# Mutating a minibinder against steroid delta-isomerase

The target is steroid delta-isomerase from Mycobacteriales.

Target sequence: MPSAEEIKKIVESYVDLVANGTPEQVADLYAADATVEDPIGADIRNTRESLIEFYGVIAAMDKVTSELHWSKIAGDTAVFEFTLITEAGGSAFKITPVDIMVFDNDGKIKTMRAVWSAEDLQTL

Starting binder: GPYSGKTDEELEAIFEEVVAEVEKEFPGVRLRKIVLDTLKGLSILAIDDFAKKGNPNAVEKHKKLLRVILRKMLARKAAQ

The predicted pose of the binder on its target:
Amino acid sequence: MPSAEEIKKIVESYVDLVANGTPEQVADLYAADATVEDPIGADIRNTRESLIEFYGVIAAMDKVTSELHWSKIAGDTAVFEFTLITEAGGSAFKITPVDIMVFDNDGKIKTMRAVWSAEDLQTL
Amino acid sequence: GPYSGKTDEELEAIFEEVVAEVEKEFPGVRLRKIVLDTLKGLSILAIDDFAKKGNPNAVEKHKKLLRVILRKMLARKAAQ
């Protein structure tokens, strides 16, 4: 099991790569059998191809910025909040989800569940 | 939604119209259903929020954004 410090660095990398990396780089943080539920209640994404396509929505924006606000690490689990601001076609959007990640012994994300709902998406 | 004056069904039809329009630019290239369903959900939320903030052209403003996103995603898939 990676240390709490190692998990915190992986969380920081995730928040950075979502905005500044490629969908492939984000998918590389995940275990091969990982699941993503974003938001809670959405269909589960459980293949590398589906993760690349999902993060590809964000990567298709003209500009993306992210900011990690806090993280809490316990055992194999991280809970963190970050703001994502995306811009495309003269429009901008802001969302500040709370993500729950469970890591495997190799430090890969095994599960990700993003807590947000309709009122959390704001146009700017 | 309540601010746009359109039902979710009406907004979904608008989304599908824009997808069909942009797909004509990329013959034989299609996004998977799960990706399109994600964009559809976000589009409905975005249009309603534009309208809530008093944007009189919420639907048209969002269609412009959706075309940018779809073109980039389809172009990326075409290059694979």

All structures and binding effects here are computed estimates, which only experiments could confirm.

## 1. Ile69→Val

Q: What does Ile69→Val do in the binder's third helix?

A: The design ranks better than the start and becomes the reference, on which further mutations are made. Valine is one carbon smaller but still rests against target Met61. Binder Lys64 now touches target Gly89, and binder Lys72 hydrogen-bonds to the Met61 backbone, so the trim may help the helix settle.

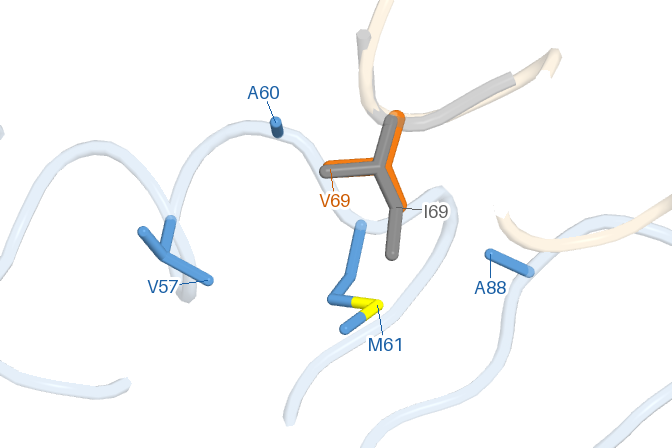
Ile69→Val, with the old side chain in gray, the new one in orange, and target Val57, Ala60, Met61 and Ala88 in blue. In every panel, a dashed line is a polar contact in that particular model; the text counts only contacts that most of the models share.

## 2. Arg32→Leu

Q: How does Arg32→Leu fare in the loop before the binder's second helix?

A: It brings a large predicted gain and joins Val69 in the reference. Arginine forms a salt bridge with target Glu53. Leucine instead lies against target Glu49, Ser50 and Glu53, while its backbone hydrogen-bonds to Glu53. Although this patch is acidic, a close fit appears to matter more than an opposite charge.

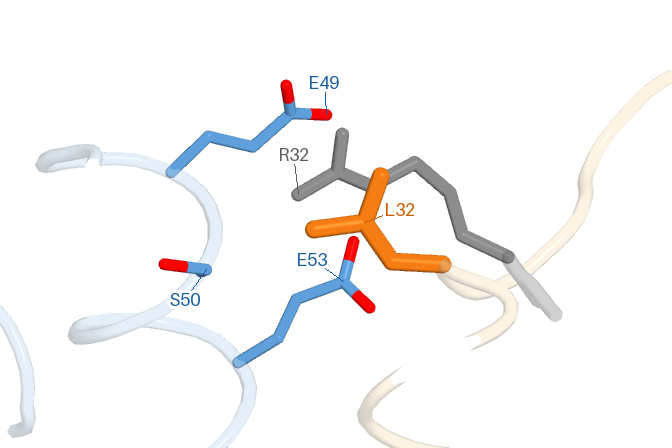
Arg32→Leu beside target Glu49, Ser50 and Glu53.

## 3. Asp49→Ile

Q: What follows from Asp49→Ile in the binder's second helix?

A: This design ranks worse, so Asp49 stays. Aspartate hydrogen-bonds to both the backbone and side chain of target Thr123. Isoleucine touches target Leu121 and Thr123, but its side chain cannot form those bonds, and the added packing apparently fails to compensate.

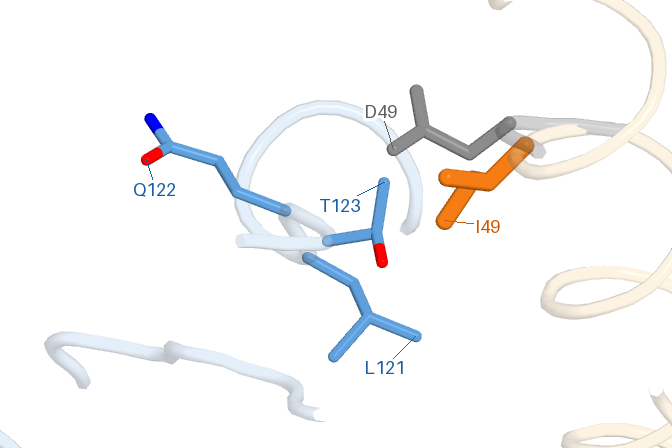
Asp49→Ile near target Leu121, Gln122 and Thr123.

## 4. Leu31→Lys

Q: What happens when Leu31→Lys puts a charge in the binder's loop?

A: The predicted loss is large, and the mutation is dropped. Leucine only grazes target Glu53, and lysine finds no lasting contact. Next door, however, binder Leu32 loses its packing against target Glu49 and Ser50 and its backbone bond to Glu53, while binder Ile34 moves onto Ser50 and Glu53. Leu31 may serve to hold the loop in place.

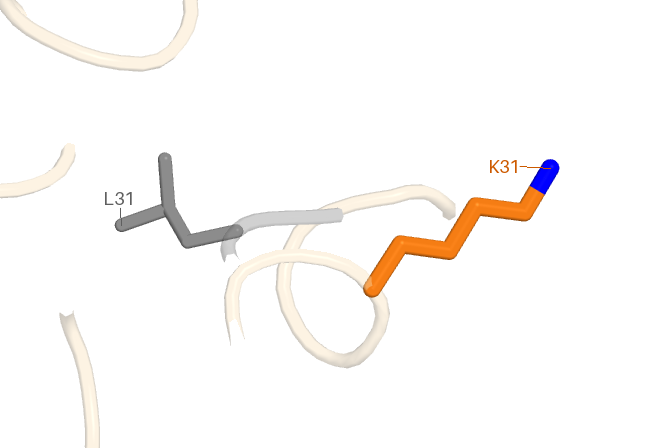
Leu31→Lys, with the old binder laid onto the new pose and no target residue near enough to draw.

## 5. Leu42→Tyr

Q: Does Leu42→Tyr, in the binder's second helix, change the ranking?

A: It ranks about the same, and the reference keeps leucine. Either side chain sits against target Trp116. Binder Leu45 also reaches that tryptophan in this design, while binder Lys61 loses a hydrogen bond to the backbone of target Gly90. The aromatic ring offers no evident advantage.

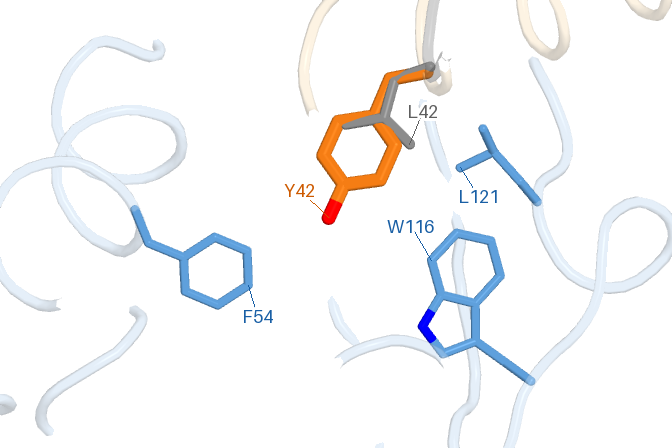
Leu42→Tyr with target Phe54, Trp116 and Leu121.

## 6. Lys77→His

Q: What is the effect of Lys77→His near the end of the binder's third helix?

A: It is expected to reduce affinity and is not kept. Lysine forms salt bridges with target Glu49 and Glu53, whereas histidine makes only a hydrogen bond to Glu53. Shorter and mostly uncharged at neutral pH, histidine is probably a poorer partner for these acids.

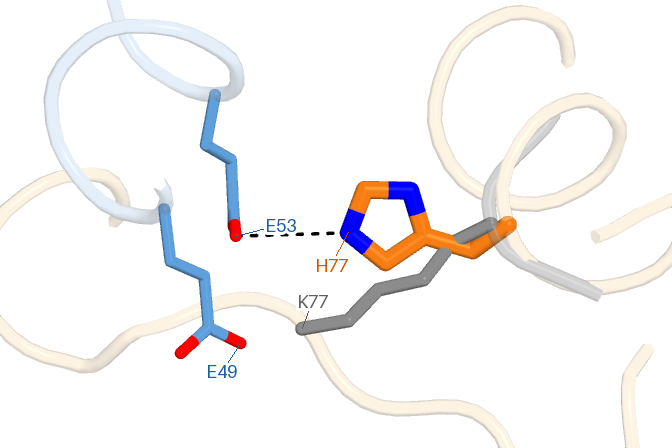
Lys77→His beside target Glu49 and Glu53.

## 7. Lys53→Glu

Q: How does the charge reversal Lys53→Glu play out in the binder's second helix?

A: The result is a predicted loss, so lysine remains. Its hydrogen bond to the backbone of target Thr123 disappears, and glutamate hardly reaches that residue. A likely reason is that lysine can donate a hydrogen bond to a backbone oxygen, which a charged glutamate cannot.

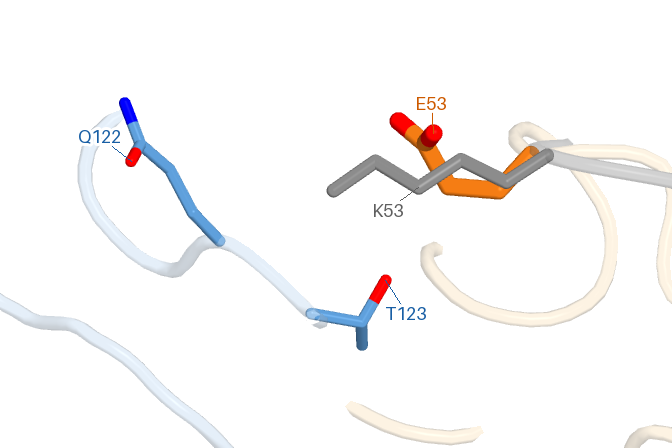
Binder Lys53→Glu near target Gln122 and Thr123.

## 8. Leu39→Phe

Q: Where does Leu39→Phe, also in the binder's second helix, rank?

A: It comes out roughly level with the reference, which is unchanged. Leucine and phenylalanine both cover target Val57, suggesting that either hydrophobic shape will do. Contacts shift elsewhere, with binder Val35 now meeting target Phe54, but to no clear net effect.

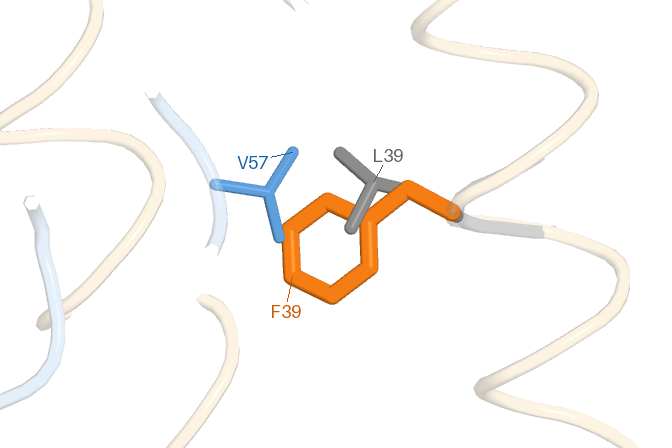
Leu39→Phe next to target Val57.

## 9. Leu32→His

Q: Back in the binder's loop, what does Leu32→His do?

A: The design ranks far worse, and Leu32 stays. The backbone hydrogen bond to target Glu53 survives, but the packing against target Glu49, Ser50 and Glu53 is gone. Binder Thr38 also leaves target Phe54. A flat, polar ring seems unable to reproduce leucine's fit.

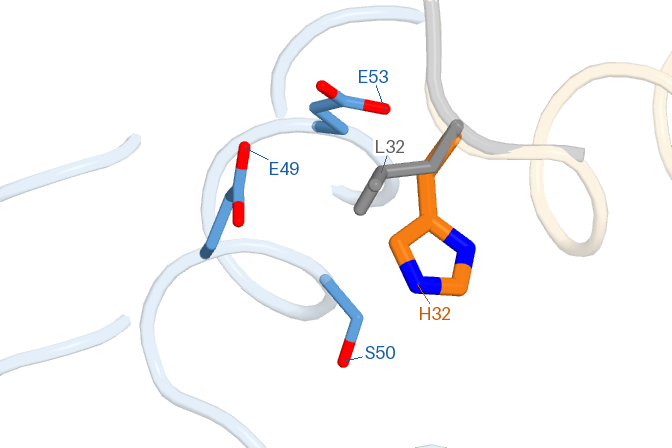
Leu32→His with target Glu49, Ser50 and Glu53.

## 10. Leu31→Ala

Q: What comes of shortening a side chain in the binder's loop with Leu31→Ala?

A: Affinity is expected to fall sharply, so the design is set aside. Alanine has no stable contact with the target. As with lysine here, binder Leu32 loses its hold on target Glu49 and Ser50 and its backbone bond to Glu53, and binder Ile34 shifts onto that target helix. The shared pattern points to the missing leucine as the cause, more than to lysine's charge.

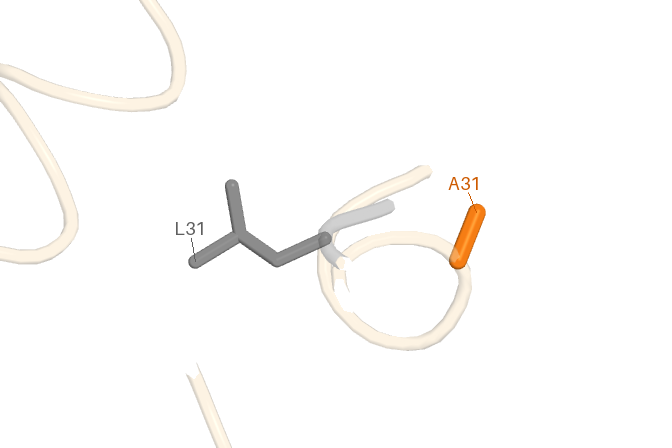
Leu31→Ala, with the old binder superimposed on the new pose and no target residue within drawing range.

## 11. Leu31→Tyr

Q: And what about a larger residue there, with Leu31→Tyr?

A: It ranks worse and is not adopted, though the loss is smaller than with lysine or alanine. Tyrosine presses against target Glu53, and binder Leu32 keeps its contacts. However, binder Leu39, Lys61 and Lys64 lose theirs with target Val57, Gly90 and Gly89, respectively. A bulky ring may support the loop while nudging the rest of the binder out of position.

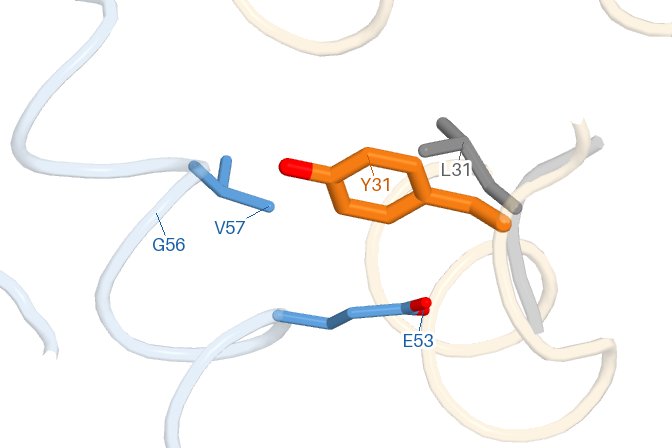
Leu31→Tyr near target Glu53, Gly56 and Val57.

## 12. Leu32→Asn

Q: How does the binder respond to Leu32→Asn, a polar replacement of similar size?

A: A large predicted loss leaves the reference as it is. Like histidine, asparagine keeps the backbone bond to target Glu53 but gives up the packing along target Glu49, Ser50 and Glu53. No other contacts change, which strengthens the case that leucine's nonpolar side chain is what counts.

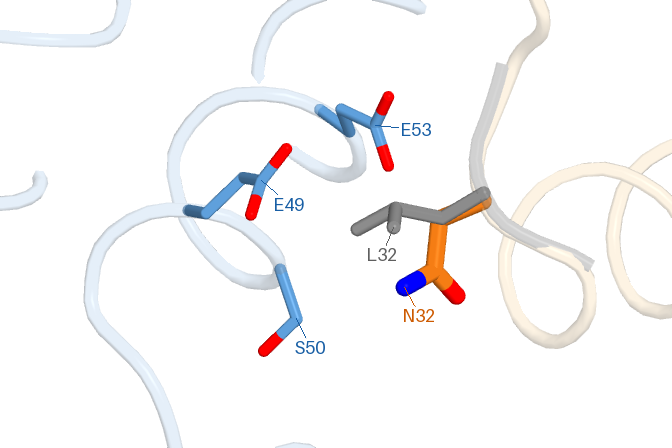
Leu32→Asn alongside target Glu49, Ser50 and Glu53.

## 13. Arg76→Tyr

Q: What does Arg76→Tyr mean for the binder's third helix?

A: Predicted affinity is essentially unchanged, and arginine is retained. Arginine touches target Pro23 and forms a salt bridge with target Glu24. Tyrosine leans on Glu24 and hydrogen-bonds to it. Either the trade is even or this position contributes little.

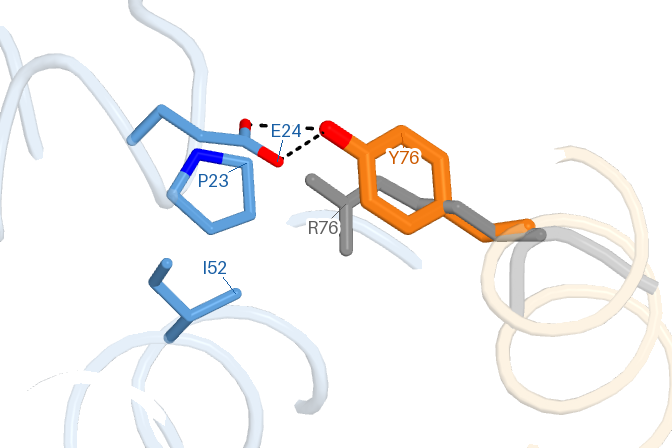
Arg76→Tyr with target Pro23, Glu24 and Ile52.

## 14. Lys64→His

Q: How does Lys64→His, earlier in the same binder helix, compare?

A: There is no clear predicted gain or loss, so Lys64 stays. Both residues lie against Gly89 in a target loop. Glycine has no side chain to pair with, which may explain why the swap matters so little.

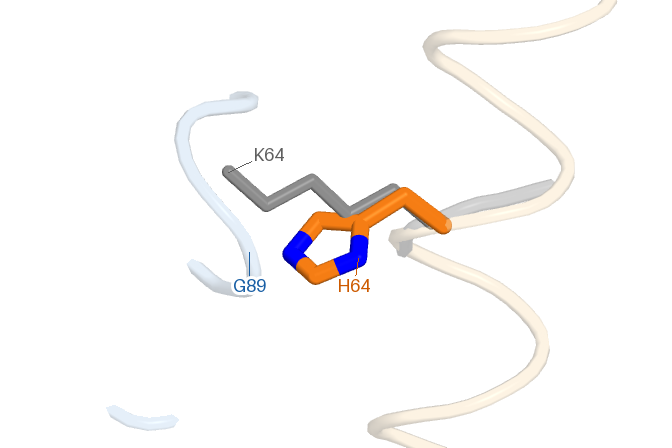
Lys64→His beside target Gly89.

## 15. Lys72→Phe

Q: What happens with Lys72→Phe in the binder's third helix?

A: It ranks worse than the reference and is discarded. Phenylalanine keeps lysine's contact with target Ala60 and adds Ala59. Along the helix, though, binder Lys64, Leu65 and Val69 part from target Gly89, Ser91 and Met61, respectively. The rigid ring may gain its local contact by displacing its neighbours.

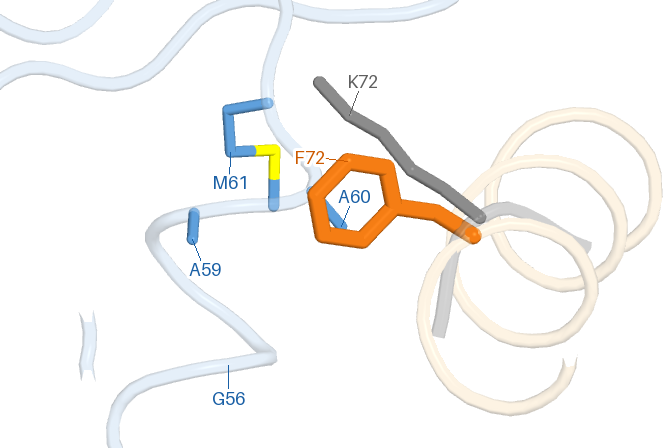
Lys72→Phe near target Gly56, Ala59, Ala60 and Met61.

## 16. Val35→Lys

Q: What is the outcome of Val35→Lys, early in the binder's second helix?

A: It ranks far worse, and valine is kept. Val35 nestles against target Glu53, so a positive charge might look attractive. With lysine, however, the binder cannot be reliably placed on the target, leaving no new contacts to interpret. The site may simply lack room for a long, charged side chain.

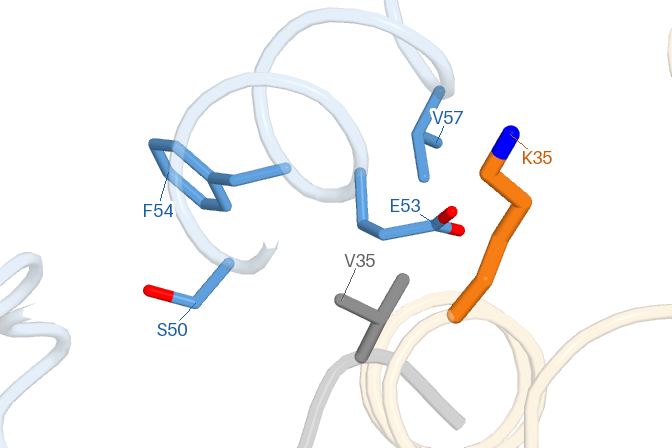
Val35→Lys with target Ser50, Glu53, Phe54 and Val57.

## 17. Leu65→Val

Q: How does Leu65→Val fare in the binder's third helix?

A: It is expected to enhance affinity, and this design becomes the reference. Valine stays against target Ala88 and Phe93 but leaves Ser91, which binder Phe50 now touches. Binder Leu45 reaches target Trp116 and binder Lys53 hydrogen-bonds to target Gln122, while contacts with target Gly89 and Gly90 are lost. The smaller side chain may let the binder's second helix sit closer.

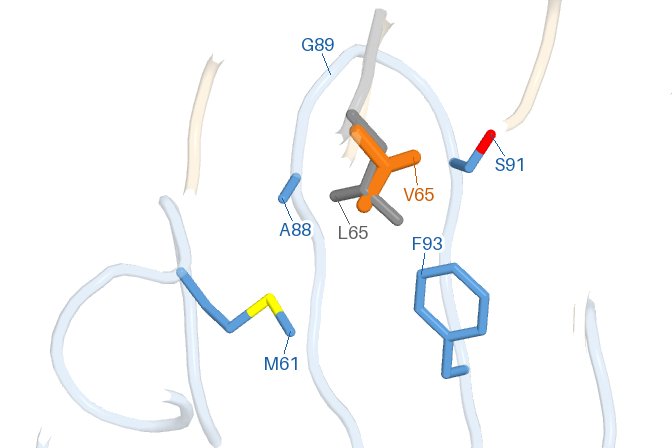
Leu65→Val among target Met61, Ala88, Gly89, Ser91 and Phe93.

## What this target wants from a binder

The best design carries Arg32→Leu + Leu65→Val + Ile69→Val. It ranks far better than the start, and its interface is predicted with confidence.

Final binder: GPYSGKTDEELEAIFEEVVAEVEKEFPGVRLLKIVLDTLKGLSILAIDDFAKKGNPNAVEKHKKVLRVVLRKMLARKAAQ

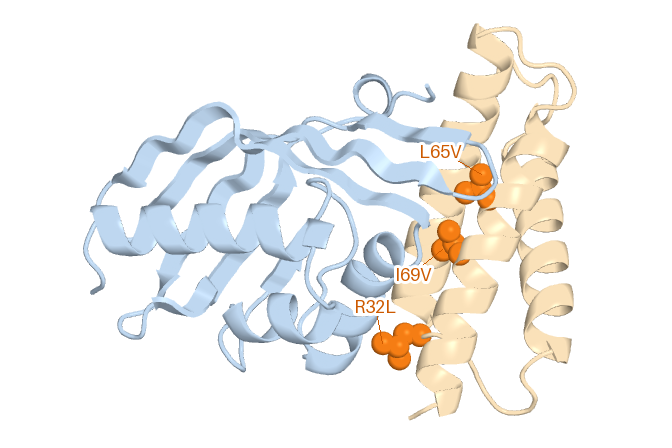
The final complex, with the target in pale blue, the binder in pale orange, and binder Leu32, Val65 and Val69 as orange spheres.

Along the target helix from Glu49 to Val57, the predictions favor close nonpolar packing despite the acidic surface. That means leucine at binder position 32, a compact valine at 35, and leucine at 31, which seems to support the loop while making little contact itself. Against target Met61, Ala88 and Phe93, they favor valine at binder positions 65 and 69 over the larger starting residues.

The predictions also favor polar residues that have specific partners: binder Asp49 and Lys53 hydrogen-bonding to target Thr123, and binder Lys77 pairing with target Glu49 and Glu53. Binder positions 39, 42, 64 and 76 each tolerate the one alternative tried.

The changes to avoid most are polar side chains at binder position 32, lysine or alanine at 31, and lysine at 35. Tyrosine at 31 and phenylalanine at 72 also bring predicted losses, each adding a local contact while others disappear across the interface.